Side-chain swaps in a nanobody against a bacterial UPF0033 domain-containing protein

The target is a UPF0033 domain-containing protein: MVWNSDSHYSNTSSGNNATGHDLECDLRGLRCPMNWVRAKVWLETLPAGSVVRLRLDDARGARELPRAAEAEGYAVLDVVHDAKANEWQILLEK

The starting nanobody, numbered sequentially like the target: QVQLQESGGGLVQSGGSLRLSCAASRNARSVYAMGWYRQAPGNQRELVASITSRGRITYVDSVKGRFTISRDIAENTVYLQMNSLNPEDTAVYYCKGLVRRDVVIDFYWGKGTQVTVSS

The predicted pose of the binder on its target:
């Protein structure tokens, strides 16, 4: 597994630049299916083996996105609901 | 807060071996991936080896055949067996983990352990 600091990721999502500490895509504020559309475009830019975190605040998206990701060949490692932060975190491996 | 604790660094002669360990603190609920990075003075921190919860392993080319990453899932611990060490392996070795604590998933770094390989 590679924890990627990919510069290709750096400025089109809410992640930081090429430091590589976090591979994260912030999808809060988007509803299904736009949250998956945004995520998929971003995920396609990443190297195989990347492990990433998606952040969502749409409950339907939190149910549907894992299925869509598995259908595209991503491994879903966890889906976590943080009720205090009103968000879901979906952990994927490409 | 999750803590990653490295151990096993030290001084060793060229051709020798060391085994690094990295343990995640007890409040780590799940460890999805762990890896070893190293940083020599004047260089960027580089990936050395990583292992995911699904068992996918990656090595940088310069250590293939000499280093072996493994894990103990029950102890949330990852190991790096370093054989056939040479002076170019001298660096501070950092553990990095993708870890769940309660309902938070985030990346964490250890403080690092010095590995020095003398000629």
């Amino acid at each position: 597994m590679v924890w990627n600091s990919d510069s290709h990721y750096s400025n089109t999502s809410s992640g930081n630049n090429a430091t590589g500490h976090d591979l994260e895509c912030d999808l809060r504020g988007l509803r299904c299916p736009m949250n998956w559309v945004r995520a998929k475009v971003w995920l396609e830019t990443l190297p195989a083996g990347s492990v990433v975190r998606l952040r969502l605040d749409d409950a339907r998206g939190a149910r549907e996105l894992p299925r869509a990701a598995e259908a595209e060949g991503y491994a879903v490692l966890d889906v976590v609901h943080d009720a205090k932060a009103n968000e879901w975190q979906i952990l994927l491996e490409k | 807060q999750v803590q990653l604790q490295e151990s096993g660094g030290g001084l060793v002669q060229s051709g020798g071996s060391l085994r690094l360990s990295c343990a995640a603190s007890r409040n780590a609920r799940s460890v999805y991936a762990m890896g070893w990075y190293r940083q020599a003075p004047g260089n960027q921190r580089e990936l050395v080896a990583s292992i995911t919860s699904r068992g996918r392993i990656t090595y940088v080319d310069s250590v293939k055949g000499r280093f072996t990453i493994s894990r103990d899932i029950a102890e949330n611990t990852v190991y790096l067996q370093m054989n056939s060490l040479n002076p170019e392996d001298t660096a501070v070795y950092y553990c990095k983990g993708l870890v769940r604590r309660d309902v938070v998933i985030d990346f964490y770094w250890g403080k690092g352990t010095q590995v020095t390989v003398s000629s």

Every structure and binding outcome here is a computed prediction, not a measurement.

The starting binder has no reliable pose, so its old contacts are unknown. If we swap S to R at position 30 in CDR1 and F to W at position 107 in CDR3, do we lose affinity? No, we gain predicted affinity, and this mutant becomes the running best. R30 forms a salt bridge with target D78 and a hydrogen bond to the backbone of target L77, while W107 grazes target L23 and V51. The charge pair is a plausible anchor, but neither swap can be credited alone.

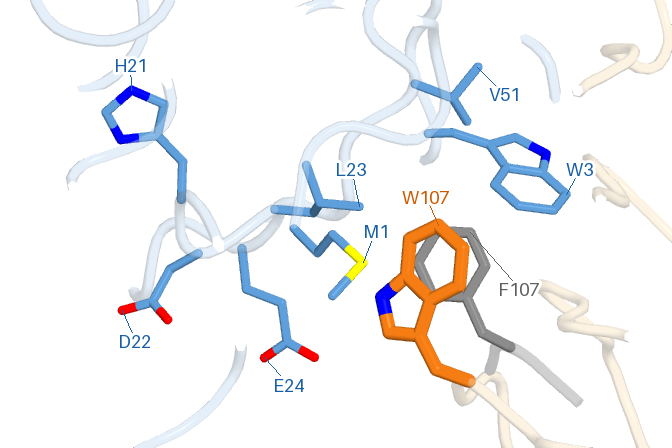
F to W at position 107 with target H21, D22, L23, E24 and V51, the old side chain gray, the new one orange and the target's residues blue. Throughout, dashed lines are the polar contacts of just the one model drawn; the text counts only contacts that most of the models share.

T58 in CDR2 makes no stable contact. Does T to Q at position 58 weaken the interaction? No, the predicted interaction is essentially unaffected, and the running best stays. The pose shifts and Q58 just brushes target A48, probably too lightly to matter.

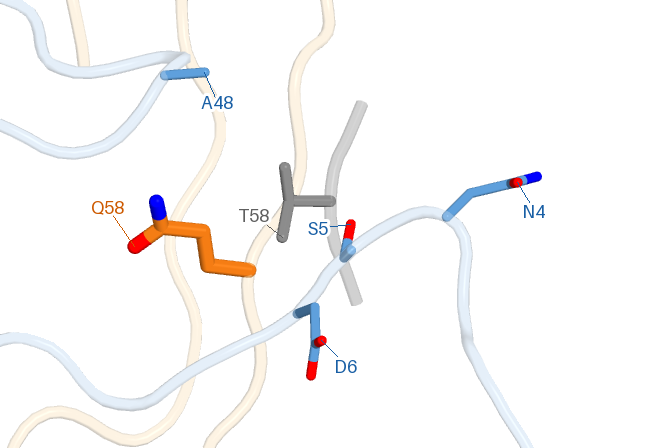
T to Q at position 58, with target N4, S5, D6 and A48.

R54 in CDR2 lies against target A75, L77 and E93, forming a salt bridge with E93. Imagine a mutant that differs only by R to E at position 54. How would its affinity compare? It is predicted to be lower. E54 retains only L77, and binder T52 loses its hydrogen bond to E93. In the shifted pose, binder I105 and D106 bond to target Q89 and R53 respectively, without making up the loss. Putting an acid beside another acid is the likely problem.

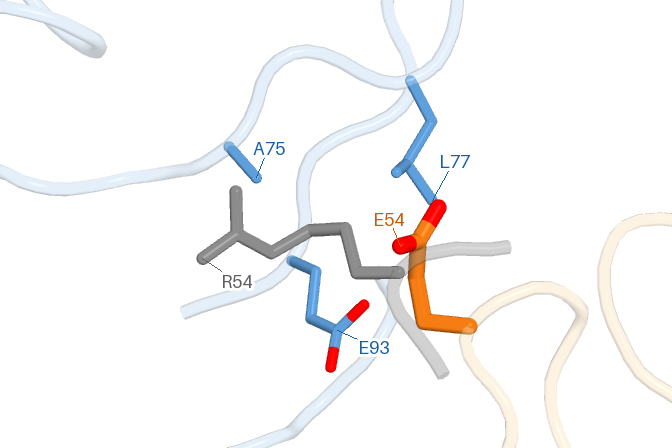
R to E at position 54, with target A75, L77 and E93.

V103 in CDR3 rests on target V80 and D82, and its backbone bonds to target Q89. If we swap V to G at position 103, do we lose affinity? Yes, predicted affinity falls. G103 hardly reaches V80, the pose moves, and R30 loses its bond to target L77, although binder I105 picks up one to Q89. Glycine removes the packing surface and may also loosen the loop.

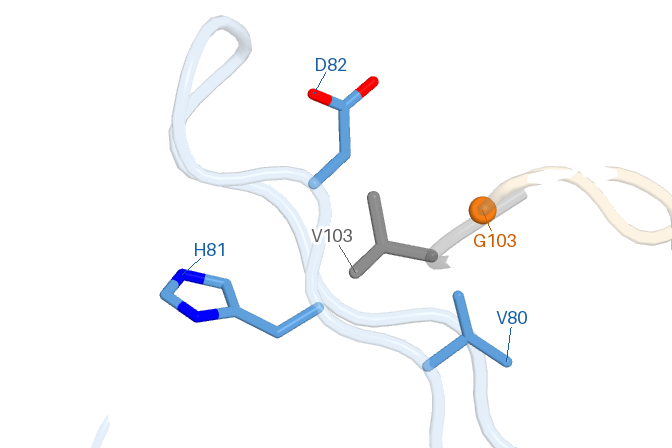
V to G at position 103, with target V80, H81 and D82.

S50 in CDR2 has no lasting partner on the target. Does S to Y at position 50 weaken the interaction? No, the modelled interaction is about the same, so we keep serine. Y50 skims target V51, and binder K96 gains a hydrogen bond to the backbone of target G20. The ring seems to fit without burying much surface.

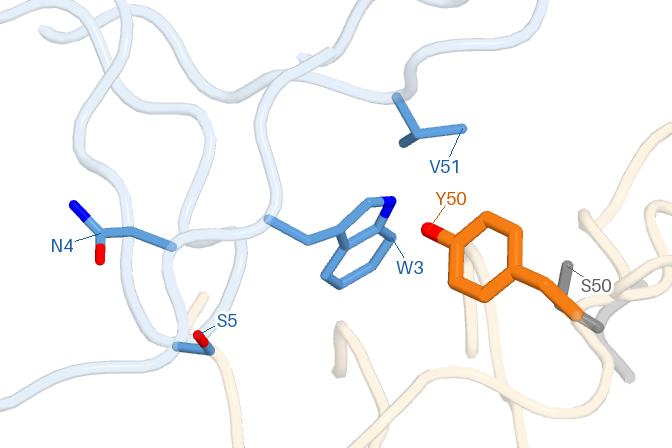
S to Y at position 50, with target W3, N4, S5 and V51.

Return to V103, lying on target V80 and D82. How would a mutant with only V to H at position 103 compare? Its predicted affinity is lower. H103 keeps D82 but loses V80 and Q89. The pose shifts, trading T52's bond to target E93 for the same I105 and D106 bonds seen with E54. Since glycine also fares worse, this spot appears to suit a compact, nonpolar side chain.

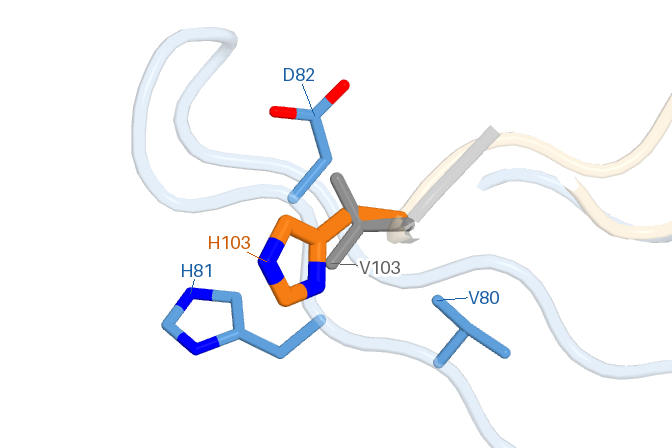
V to H at position 103, with target V80, H81 and D82.

R56 in CDR2 touches target G49 and forms a salt bridge with target E93. I105 in CDR3 sits against target R53, V80, Q89 and L91, with a backbone bond to R53. If we swap R to P at position 56 and I to L at position 105, do we lose affinity? Yes, predicted affinity falls sharply, and no reliable pose remains. Proline removes a charge and constrains the backbone, while leucine moves the side chain's branch point. Either could be responsible.

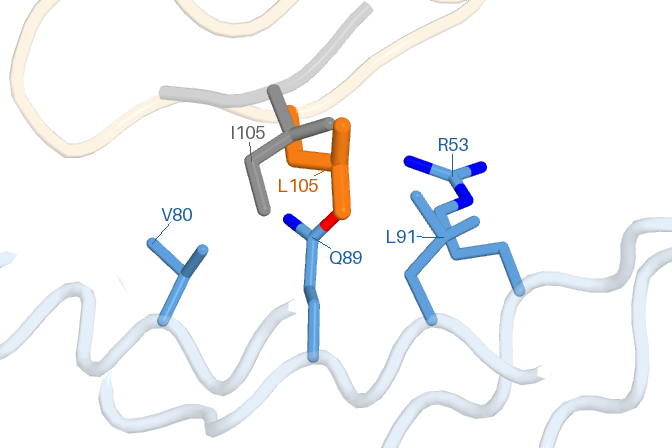
I to L at position 105, with target R53, V80, Q89 and L91.

G35, at the end of CDR1, has no consistent contact. Does G to E at position 35 weaken the interaction? No, the predicted interaction hardly changes, and glycine stays. The pose shifts, and E35 only grazes target T19 and G20, which offer no positive charge to pair with.

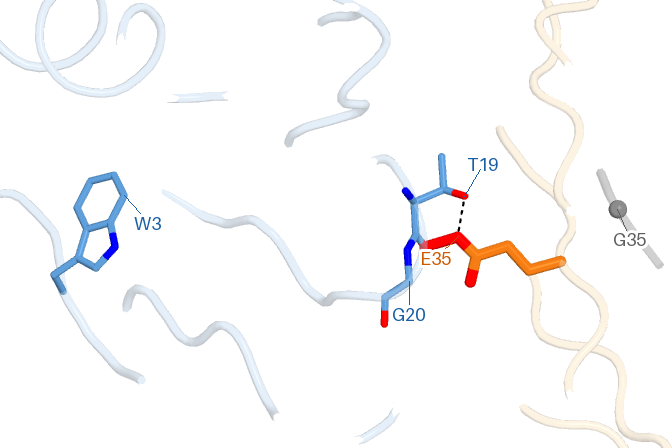
G to E at position 35, with target W3, T19 and G20.

R54 pairs with target E93, whereas T58 has no steady partner. Imagine combining R to E at position 54 with T to Q at position 58. How would affinity compare? It is predicted to be lower, with no dependable pose to inspect. The single mutants point to E54 as the likely cause, and Q58 does not rescue it.

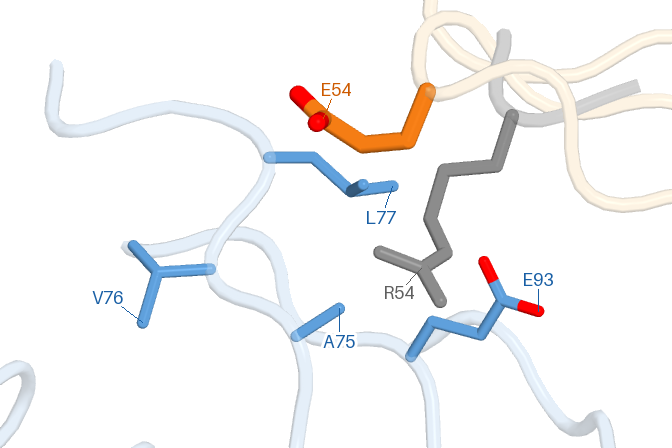
R to E at position 54, with target A75, V76, L77 and E93.

K96 in CDR3 leans on target W3. If we swap K to Y at position 96, do we lose affinity? No, predicted affinity is roughly kept, and the running best stands. Y96 lightly touches target V51, but the binder adopts a different pose, so this says little about tyrosine in the previous one.

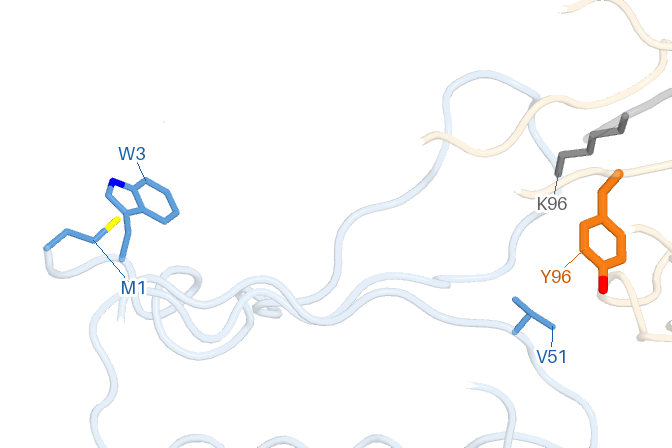
K to Y at position 96, with target M1, W3 and V51.

I105 is nestled among target R53, V80, Q89 and L91. Does I to T at position 105 weaken the interaction? No, the computed interaction is essentially unaffected, and we keep isoleucine. T105 holds on to V80, L91 and the backbone bond to R53, and adds hydrogen bonds to Q89. As the pose shifts, binder A33 meets target V51 and binder D106 pairs with target R53, while V103 leaves V80. New polar bonds may simply offset lost packing.

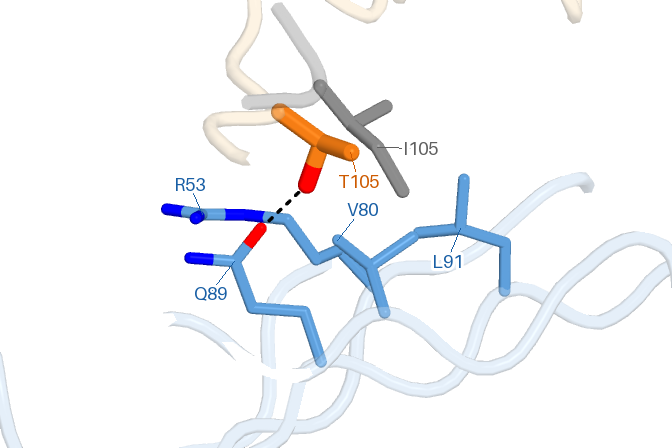
I to T at position 105, with target R53, V80, Q89 and L91.

In the running best, A33 in CDR1 makes no stable contact. Imagine changing only A to V at position 33. How would affinity compare? It is predicted to be higher, and this mutant becomes the running best. V33 now presses against target V51. Its two extra methyl groups probably close a gap between nonpolar surfaces.

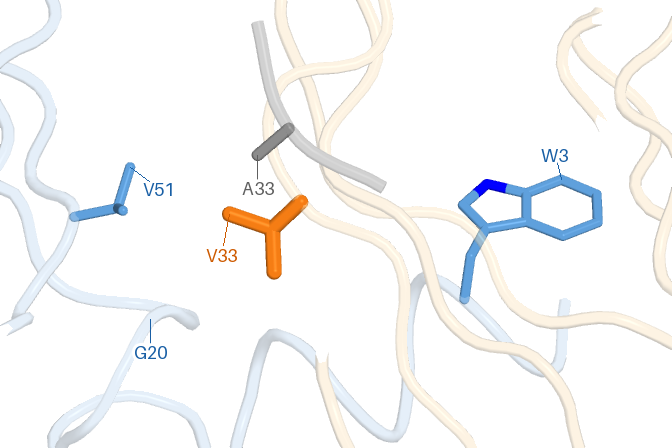
A to V at position 33, with target W3, G20 and V51.

I105 still contacts target R53, V80, Q89 and L91. If we swap I to V at position 105, do we lose affinity? No, the predicted gain is large, and we carry V105 forward. Its own contacts match isoleucine's, so they do not explain the gain. Elsewhere, framework Y37 bonds to the backbone of target N17 and lies on G20, and framework L47 makes a backbone bond with target A18, while V103 leaves target V80 and W107 leaves target H21. Perhaps the smaller side chain lets the framework settle against this target loop. Size alone is unlikely to suffice, since threonine, similar in shape but polar, brought no gain before V33 was added.

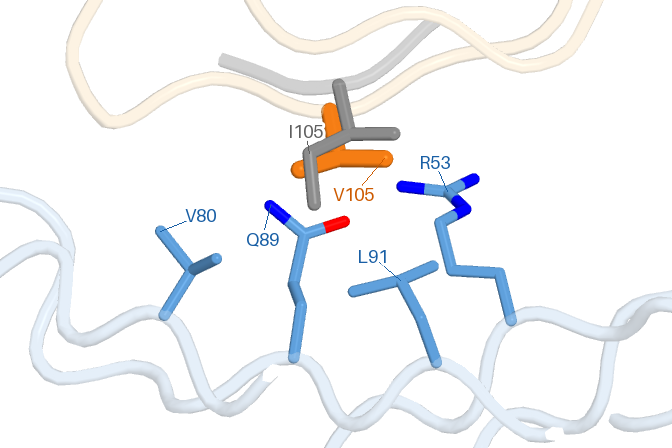
I to V at position 105, with target R53, V80, Q89 and L91.

V33 rests on target V51, and R56 touches target G49 and pairs with E93. Does V to N at position 33, together with R to G at position 56, weaken the interaction? Yes, the predicted weakening is large. N33 only brushes target H21, V51 and L77, and G56 has no steady contact. The pose shifts, and the new Y37 and L47 contacts disappear. Losing nonpolar packing and losing a salt bridge could both contribute.

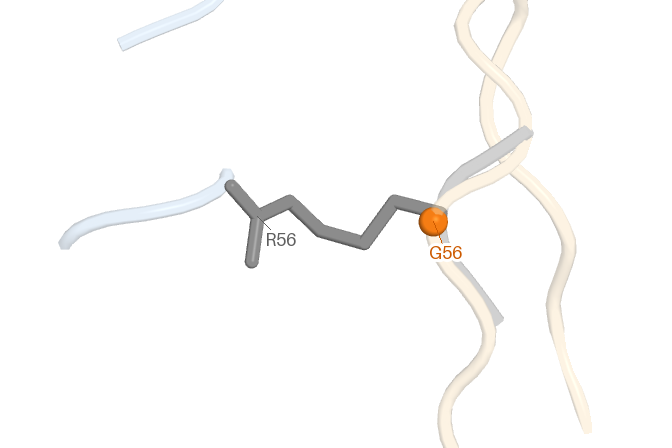
R to G at position 56, with the old binder laid onto the new pose and no target residue near enough to draw.

R30 bonds to target L77 and D78, and R54 spans target A75, L77 and E93. Imagine a mutant with R to Y at position 30 and R to V at position 54. How would its affinity compare? It is predicted to be far lower. Y30 finds no stable partner, and V54 scarcely reaches L77 and E93. Two salt bridges vanish together, which probably explains the drop, though we cannot apportion it.

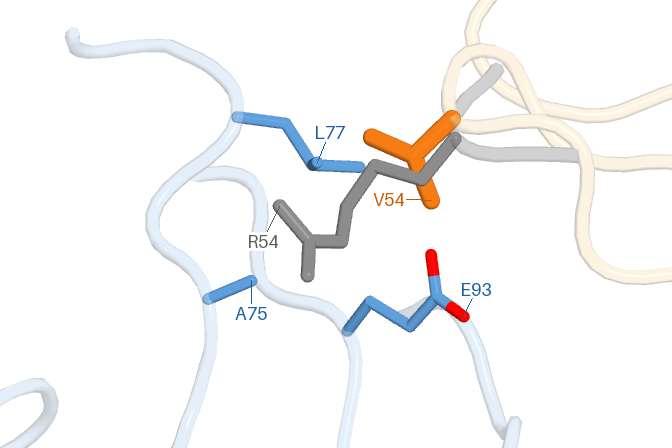
R to V at position 54, with target A75, L77 and E93.

R100 in CDR3 forms a salt bridge with target D78 and lies against target V80. If we swap R to F at position 100, do we lose affinity? Yes, predicted affinity falls steeply. F100 keeps V80 but cannot pair with D78. The pose shifts, R30 loses its bond to target L77, and Y37 leaves target N17 and G20, although V105 gains a backbone bond to target Q89. Packing alone apparently cannot replace the charge.

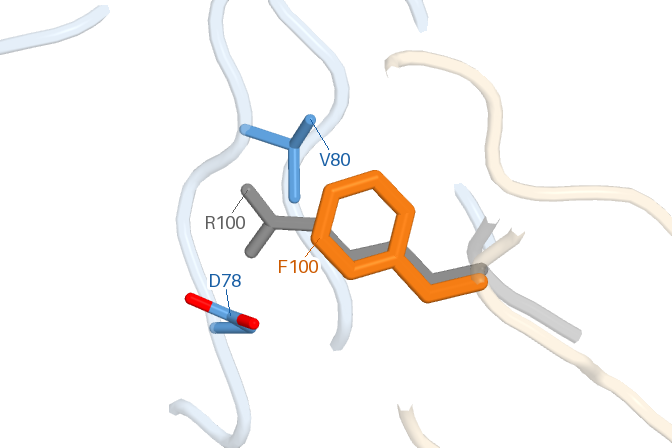
R to F at position 100, with target D78 and V80.

The best design overall carries R30, V33, V105 and W107, has a confidently modelled interface, and is predicted to bind far better than the start: QVQLQESGGGLVQSGGSLRLSCAASRNARRVYVMGWYRQAPGNQRELVASITSRGRITYVDSVKGRFTISRDIAENTVYLQMNSLNPEDTAVYYCKGLVRRDVVVDWYWGKGTQVTVSS

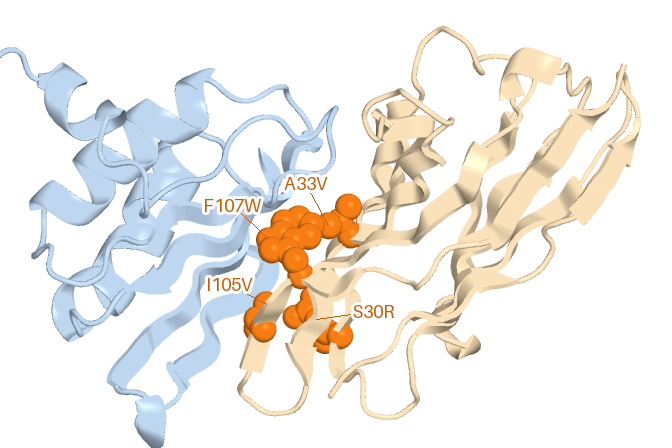
The whole final complex, with the target pale blue, the binder pale orange and the side chains that differ from the start as orange spheres.

So what does this target want? The predictions favor positive charge facing two acids on its strands: binder R30 and R100 at D78, and binder R54 and R56 at E93. Single swaps support R54 and R100 directly, whereas positions 30 and 56 were changed only alongside others. Binder Y32 and T52 add hydrogen bonds to D78 and E93 respectively.

The predictions also favor compact, nonpolar side chains, with valine at binder position 33 against target V51, at 103 against target D82, and at 105 among target R53, V80, Q89 and L91. Along the target's loop from N17 to D22, binder Y37, L47, K96, W107 and W109 complete the modelled interface.

They argue against removing those arginines, placing an acid opposite target E93, or putting glycine or histidine at binder position 103. The larger side chains tried at binder positions 35, 50 and 58 only graze the target and bring no predicted benefit.